Mutating an antibody Fv against a Cytophagales nucleotidyltransferase domain-containing protein

Target: MTSLQQITSEFKQSMLRLYGDQLAQVILYGSYARGDYNAESDVDLAVVLHIERVERWREVERIAPVVVDLSVKYNCLISPIVLEASRLNGSQNLFIRHVRQEGIAL

Starting Fv: VH: QVQLVQSGAEVQKPGASVKVSCKASGYISRRYLINWVRQATGQGLEWMGWMWPRLGLIGYAQKFQGRVTLTRNTSISTAYMELTSLRSEDTAVYYCATSNLENPETLFLLLYWGQGTLVTVSS VL: DIQLTQSPSSLSASVGDSVTITCRASQGIGSALAWYQQRPGKVPEVLIYAASNLQSGVPSRFSGSGSGTDFTLTISSLQPEDVATYYCQKTNYYDGTFGQGTRLEIK

Computed backbone of the complex, before any changes:
Amino acid sequence: MTSLQQITSEFKQSMLRLYGDQLAQVILYGSYARGDYNAESDVDLAVVLHIERVERWREVERIAPVVVDLSVKYNCLISPIVLEASRLNGSQNLFIRHVRQEGIAL
Amino acid sequence: QVQLVQSGAEVQKPGASVKVSCKASGYISRRYLINWVRQATGQGLEWMGWMWPRLGLIGYAQKFQGRVTLTRNTSISTAYMELTSLRSEDTAVYYCATSNLENPETLFLLLYWGQGTLVTVSS
Amino acid sequence: DIQLTQSPSSLSASVGDSVTITCRASQGIGSALAWYQQRPGKVPEVLIYAASNLQSGVPSRFSGSGSGTDFTLTISSLQPEDVATYYCQKTNYYDGTFGQGTRLEIK
């Protein structure tokens, strides 16, 4: 199992523990999903929730201990975002379109 | 090696707020953390909280929860600490200092310190 | 947040003495403890990190030991420039709490 596979598996398991049925999916996106990453690349992860309105700062604060722990453990930089499942599917925002188009559901 | 330059001394009245800036220069790793520490004259060091500027992650010491807010502007490599509802006992020198994510045992080890910002709260 | 309690709060010693300062954590913190020296009018500087590792540039007369809840800073062969306040700090997640400090004076 590669380090990326270990990182993403542990992250997803932690999100399942934190959110339970509210967790819609975890998506790997960015350079690691495209395969063009380098030593300075973030591990970009989207946490998609079955919540009508996500307060990003609150949810990022909630997952921060997992991000810190895994970033230290694997000597990497995990970059999380949190968004609503409805927004993932319907938004025309350029960033969200990148997540939708290049992301890998984990 | 990181250099930290803080904003100048402030005088405030009780009930006001203060916002101290901390500009980082030199080699700045994406894994650096900014910590805030204060010290009243003749008193000990108090750790107030930390931020990971790259991601905007924040933690606060319990004593300061609700009165302190940490923010940053990454385009100018500057972190900010705002303290509200000031009282005379908040008179202190406020420091920013860096740590990093290289070792779980040293997450808050403060290697590089700003010069300090004196905040005086008087009626 | 944990508590760190230093002993003694202050001490006075002579050049050449060996002095010991202790730090007790309210909960186990493994080896995640640092010692700082703050000379009068200066910012604090790291002496020891991860309980026992000497920071680069720090004289070898400084040493640290301990793990769990009980930690010790030792200064052997005290020098005049060692007049300072010494602090312990917890350095692992979730908080970076300091001890209350120990003031060292030279007789």

H: and L: mark the antibody's heavy and light chains, numbered sequentially rather than by an antibody scheme. Residues without a prefix belong to the target.

The site combined a helical face (Ala64, Pro65, Val67, Val68, Ser71, Val72), a strand (Leu77 to Ser79) and loops carrying Asn75, Cys76 and the acidic Glu40 and Asp42. Nothing here was tested at the bench; all structures and effects on binding were computed. Each variant was built on, and compared with, the best design up to that point, called the current lead.

1. H:Asn103→Ser and H:Pro104→Arg changed CDR-H3, where the asparagine had grazed Val72 and the proline had packed against it. Applied to the starting design, the pair was predicted to favor binding and became the current lead. The serine still grazed Val72, while the arginine reached Asp69, and H:Arg31 lost its contacts with Asn75. A positive side chain beside that carboxylate plausibly helped, though neither mutation was tested alone.

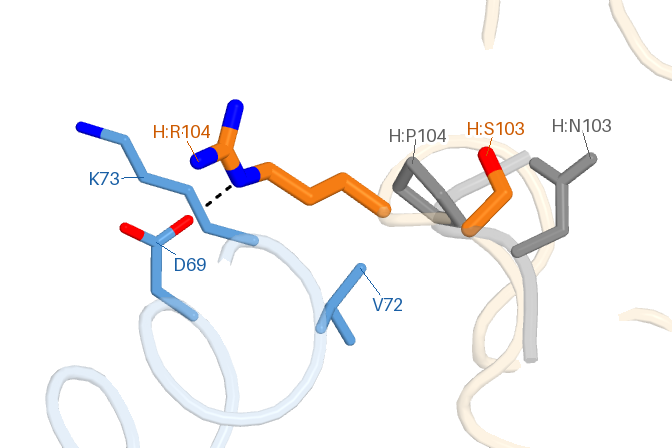
H:Pro104→Arg and H:Asn103→Ser, with old side chains in gray, new ones in orange and target residues Asp69, Val72 and Lys73 in blue. The close-ups each come from a single predicted structure, whose polar contacts are dashed; the text follows the consensus of the predictions, so the two can differ.

2. H:Arg30→Asp was paired with L:Tyr93→Asn. The CDR-H1 arginine had made salt bridges to Glu40 and Asp42, hydrogen-bonded to the Glu40 backbone and packed against Leu77; the CDR-L3 tyrosine had rested on Pro65 and Val68. The result was likely on par with the current lead, which stayed. The aspartate only brushed Leu77, and the asparagine had no stable contact. The contacts don't explain why losing so much cost so little.

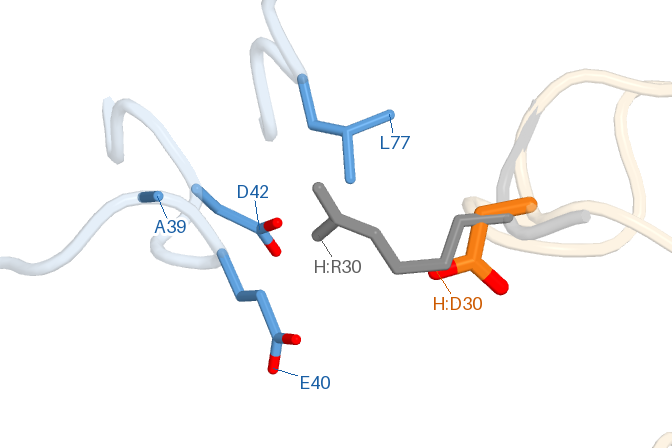
H:Arg30→Asp beside Glu40, Asp42 and Leu77.

3. L:Tyr93→Ser and L:Tyr94→Phe replaced neighboring rings that had both touched Pro65, the first also covering Val68. With these mutations, recognition of the target was expected to continue essentially unaltered, so the lead was kept. The serine made no lasting contact, but the phenylalanine covered both Pro65 and Val68. One aromatic ring may have been enough for this nonpolar patch.

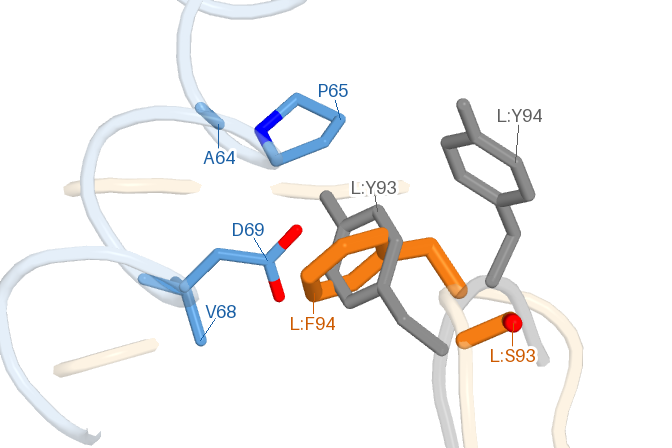
L:Tyr94→Phe and L:Tyr93→Ser near Ala64, Pro65, Val68 and Asp69.

4. H:Trp52→Ala in CDR-H2 and H:Leu107→Thr in CDR-H3 shortened side chains that had packed against Leu77 and Val68, respectively. Applied to the current lead, they disfavored binding in the prediction and were dropped. The complex could not be modelled reliably, so new contacts were unknown. Less hydrophobic cover over those target residues was a reasonable explanation, with either mutation possibly responsible.

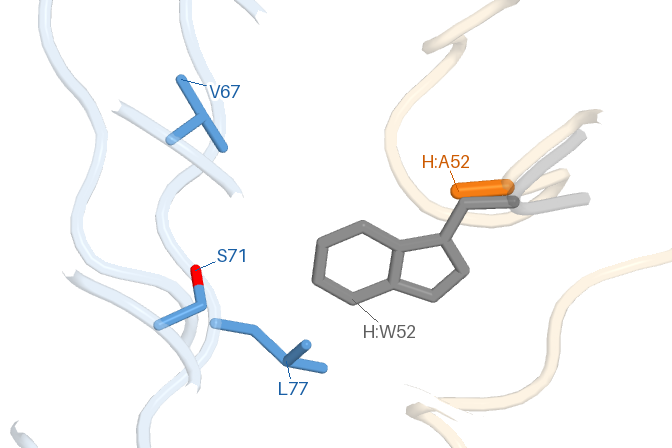
H:Trp52→Ala near Val67, Ser71 and Leu77.

5. H:Arg30→Tyr and H:Arg54→Leu replaced two arginines that had both formed salt bridges to Asp42 and leaned on Leu77, with H:Arg30 also engaging Glu40. This was likely a far poorer binder than the current lead. No dependable pose emerged. Lost charge pairing was an incomplete explanation, given that variant 2 tolerated aspartate at H:30; bulky, less polar groups beside the acidic loop may have mattered too.

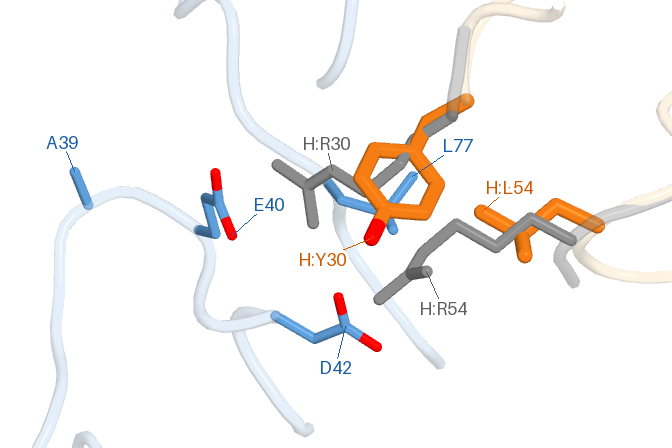
H:Arg30→Tyr and H:Arg54→Leu facing Glu40, Asp42 and Leu77.

6. H:Arg104→Tyr and H:Leu107→Glu altered the residues that had contacted Asp69 and Val68, respectively. Recognition was predicted to deteriorate sharply, and the lead stood. The antibody's placement became uncertain. Putting a carboxylate against a valine, while removing the positive charge near Asp69, would probably have suited this helix poorly.

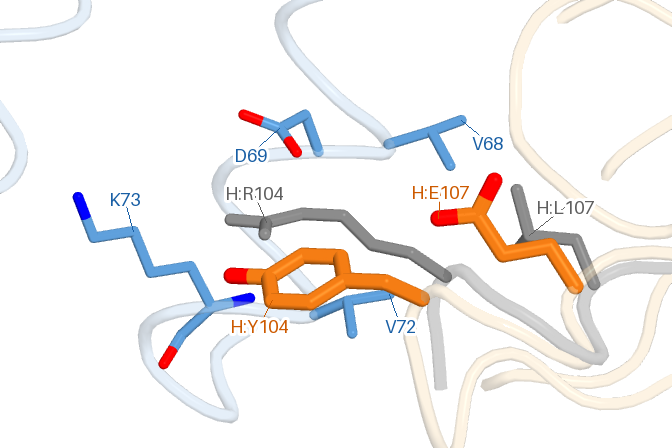
H:Arg104→Tyr and H:Leu107→Glu near Val68, Asp69, Val72 and Lys73.

7. H:Leu101→His, H:Arg104→Lys and H:Leu107→Ile changed the CDR-H3 residues lying against Val72, Asp69 and Val68, in that order. Together they strongly disfavored computed binding and were discarded. There was no trustworthy structure to inspect. Lysine preserved the charge and isoleucine the hydrophobicity, so the polar histidine was one suspect, but the shapes of all three could have mattered.

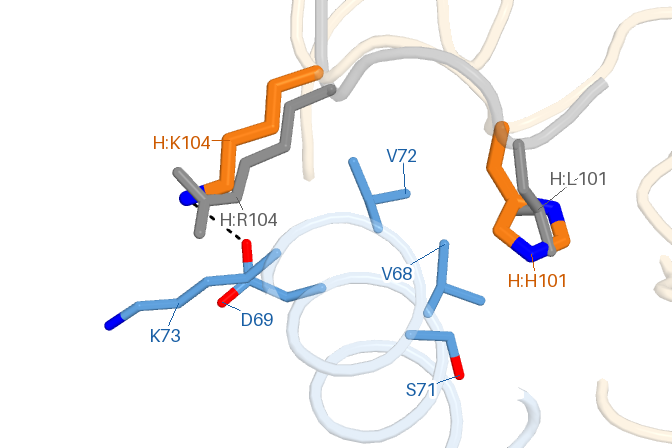
H:Leu101→His and H:Arg104→Lys alongside Val68, Asp69, Ser71 and Val72.

8. H:Leu101→Tyr, H:Arg104→Asn and L:Tyr93→Ser replaced the leucine on Val72, the arginine on Asp69 and the tyrosine on Pro65 and Val68. The combination was likely a poorer binder than the current lead, and its binding mode was unresolved. Since the serine had been tolerated in variant 3, albeit beside L:Phe94, suspicion fell on the heavy chain: a ring might crowd Val72, and asparagine lacks arginine's reach and charge.

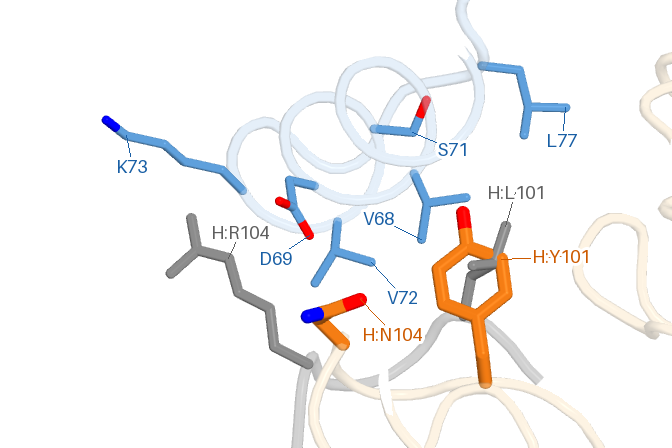
H:Leu101→Tyr and H:Arg104→Asn near Val68, Asp69, Val72 and Leu77.

9. H:Arg31→Gln, H:Arg54→Leu and H:Ser103→Met came together. H:Arg31 had hydrogen-bonded to the backbones of Ser71 and Cys76, H:Arg54 had contacted Asp42 and Leu77, and the serine had skimmed Val72. Recognition was expected to deteriorate badly, so none was kept. No reliable pose was found. Glutamine may have been too short for those backbone bonds, although the H:54 leucine, shared with variant 5, was also suspect.

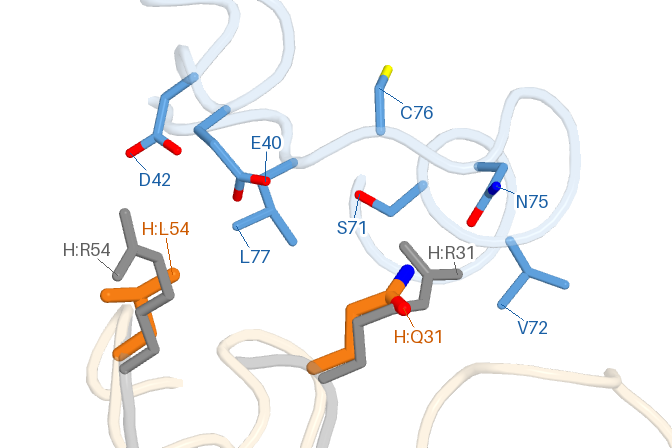
H:Arg31→Gln and H:Arg54→Leu near Asp42, Ser71, Asn75, Cys76 and Leu77.

10. H:Glu102→Met and H:Ser103→Leu made two polar CDR-H3 residues hydrophobic; each had been only marginally in contact with Val72. Applied to the current lead, they were predicted to disfavor binding and were set aside. The modelled complex was too uncertain to read. These positions may face mostly solvent, where greasy side chains would have little to bury.

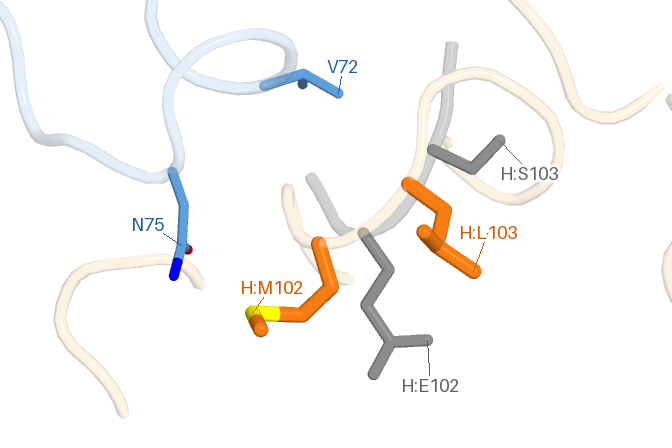
H:Glu102→Met and H:Ser103→Leu near Val72 and Asn75.

11. H:Arg54→Glu and H:Leu55→Asn changed CDR-H2, where the arginine had paired with Asp42 and touched Leu77, and the leucine had packed against Ser79. This was likely a better binder than the current lead, and replaced it. The asparagine kept the Ser79 contact and added a hydrogen bond to the Ile78 backbone. H:Arg31 regained its Asn75 contacts, while H:Arg104 left Asp69. The glutamate sat close to the like-charged Asp42, so the new hydrogen bonds may have outweighed some repulsion. Evidently the H:54 salt bridge was dispensable in this setting.

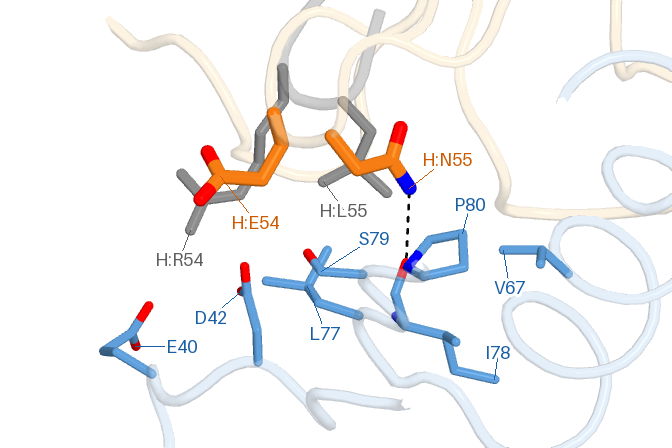
H:Leu55→Asn and H:Arg54→Glu beside Asp42, Leu77, Ile78 and Ser79.

12. H:Arg30→Thr, H:Trp50→Thr and H:Leu101→Pro replaced the arginine at Glu40, Asp42 and Leu77, the tryptophan on Val68 and the leucine on Val72. Predicted recognition deteriorated severely, and the lead was retained. The variant could not be placed with confidence. It probably stripped too much packing from the helix, and proline may also have distorted CDR-H3.

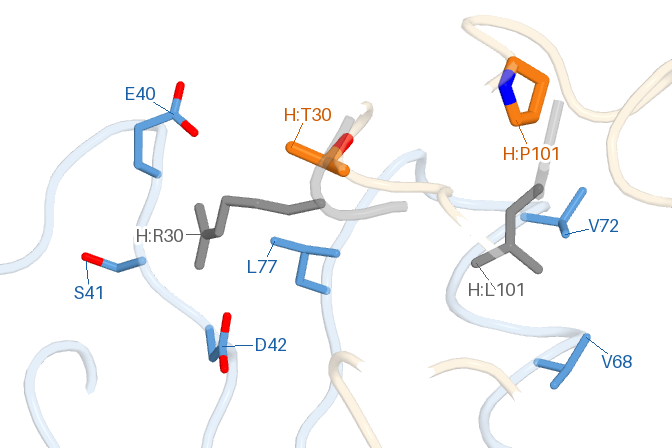
H:Arg30→Thr and H:Leu101→Pro, overlaid on the lead's pose, near Glu40, Asp42, Val68, Val72 and Leu77.

13. H:Ile28→Thr in CDR-H1 and L:Asn53→Ser in CDR-L2 changed residues that had no consistent contact with the target. The pair favored binding in the prediction and was carried forward. Neither new residue engaged the target either, but H:Trp50 picked up Ala64 and H:Leu57 picked up Pro80. Any benefit was presumably indirect, and the contacts did not reveal its origin.

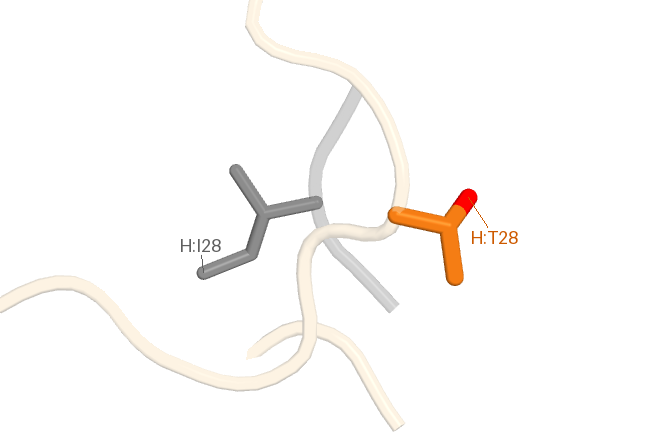
H:Ile28→Thr, with no target residue near enough to be drawn.

14. H:Leu101→Ile and H:Glu102→Lys changed the leucine that had packed against Val72 and the glutamate that had just reached it. The outcome was likely a much poorer binder than the current lead, which remained. Both new residues merely brushed Val72, and H:Trp50 and L:Tyr93 lost their packing on Val68. Isoleucine branches closer to the backbone than leucine and may have fitted less well against the helix.

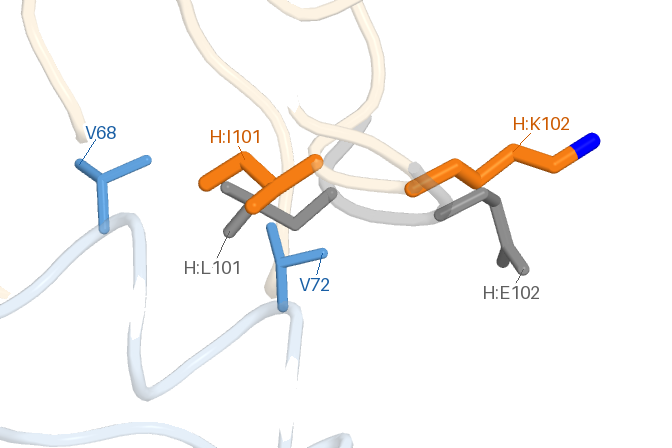
H:Leu101→Ile and H:Glu102→Lys near Val68 and Val72.

15. H:Glu102→Lys was combined with L:Gly30→Ser and L:Tyr93→Asp. The glutamate had grazed Val72, the CDR-L1 glycine had made no stable contact, and the tyrosine had covered Pro65 and Val68. Recognition was expected to improve, and this became the lead. The lysine still grazed Val72, while the serine and aspartate made no lasting contact. However, L:Tyr94 gained packing on Val68 and a hydrogen bond to the Pro65 backbone, and H:Ile58 met Glu61. As in variant 3, the ring at L:94 seemed to take over from its neighbor. The lysine's presence here also pointed to the isoleucine as the likelier problem in variant 14.

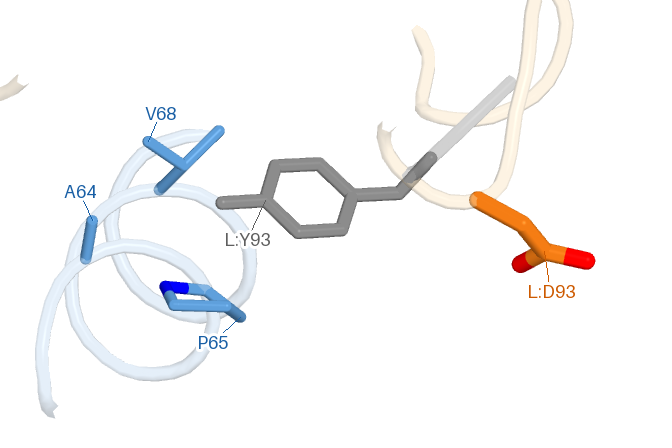
L:Tyr93→Asp near Ala64, Pro65 and Val68.

16. H:Arg30→Tyr was paired with H:Leu57→Tyr. The arginine had engaged Asp42, Leu77 and the Glu40 backbone, and the CDR-H2 leucine had packed against Ala64, Val67 and Pro80. Applied to the current lead, the pair heavily disfavored predicted binding and was dropped. H:Tyr30 retained only Leu77. H:Tyr57 kept the leucine's partners, added Val60 and Ile63 and hydrogen-bonded to the Pro80 backbone, but H:Trp52 and L:Tyr94 lost Val68, and L:Tyr94 lost its bond to Pro65. The larger ring may have pushed the antibody off the helix, or tyrosine at H:30, also present in variant 5, may have been the trouble.

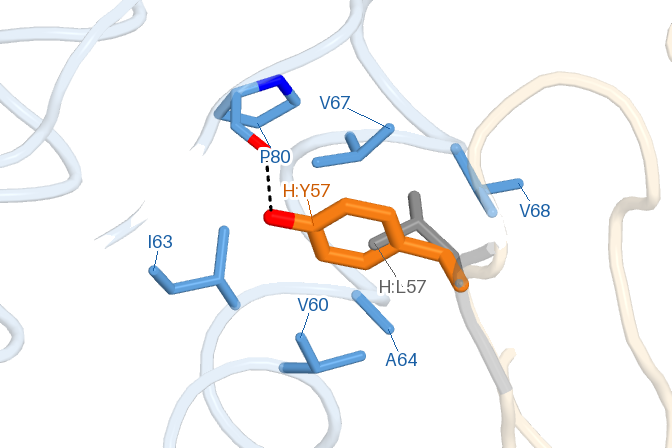
H:Leu57→Tyr among Val60, Ile63, Ala64, Val67 and Pro80.

17. H:Ile58→Pro and H:Leu101→Met replaced residues that had packed against Glu61 and Val72, respectively. This was likely a better binder than the current lead, and both mutations were kept. Methionine spanned Val68 and Val72, whereas proline only lightly touched Val60, Glu61 and Ala64. H:Leu57 gained Val60, H:Glu54 packed against Asp42, and H:Arg31 traded its Cys76 backbone bond for another hydrogen bond to Ser71. A flexible, unbranched chain plausibly fitted between the valines, though the proline may have contributed by stiffening CDR-H2.

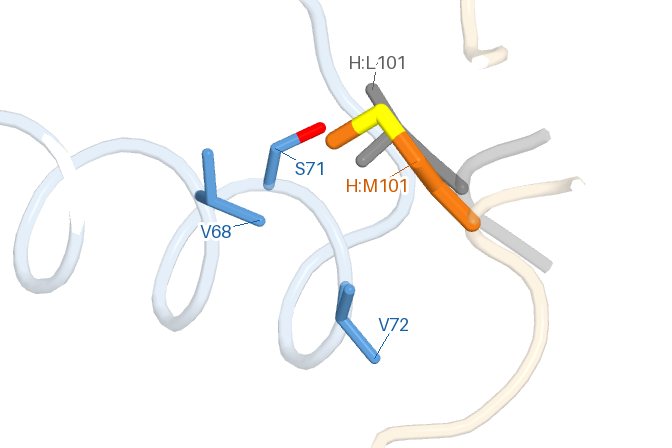
H:Leu101→Met beside Val68, Ser71 and Val72.

Variant 17 was the best design overall, with a confidently modelled interface and far better predicted binding than the start. It accumulated the mutations of variants 1, 11, 13, 15 and 17.

Final Fv: VH: QVQLVQSGAEVQKPGASVKVSCKASGYTSRRYLINWVRQATGQGLEWMGWMWPENGLPGYAQKFQGRVTLTRNTSISTAYMELTSLRSEDTAVYYCATSNMKSRETLFLLLYWGQGTLVTVSS VL: DIQLTQSPSSLSASVGDSVTITCRASQGISSALAWYQQRPGKVPEVLIYAASSLQSGVPSRFSGSGSGTDFTLTISSLQPEDVATYYCQKTNDYDGTFGQGTRLEIK

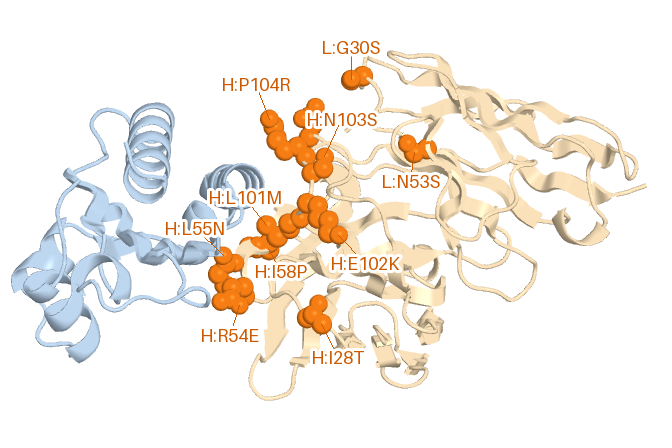
The final complex, with the target in pale blue, the antibody in pale orange and side chains that differ from the start as orange spheres.

So what does this target want? Chiefly, the predictions favored hydrophobic cover over the helix. H:Trp50, H:Trp52, H:Met101, H:Leu107 and L:Tyr94 converged on Val68, with the methionine extending to Val72 and H:Trp52 to Leu77. H:Leu57 covered Val60, Ala64, Val67 and Pro80. A ring at L:94 appeared sufficient on the light-chain side, where L:93 could be small and polar.

Around that core, they favored well-placed polar groups: H:Arg104 forming a salt bridge to Asp69, H:Arg31 hydrogen-bonding to Ser71 and Asn75, and H:Asn55 to the Ile78 backbone. Near the acidic loop, charge was a poor guide. H:Arg30 kept its bonds to Glu40 and Asp42, yet aspartate there was tolerated, and the final design had glutamate at H:54.

The predictions disfavored variants that shrank the tryptophans, replaced H:Leu107, put rings or isoleucine at H:101, made H:102 and H:103 greasy, or placed tyrosine or threonine at H:30, leucine at H:54 or tyrosine at H:57. Because mutations always came in groups, those are cautions about combinations, and no single residue was shown to be responsible.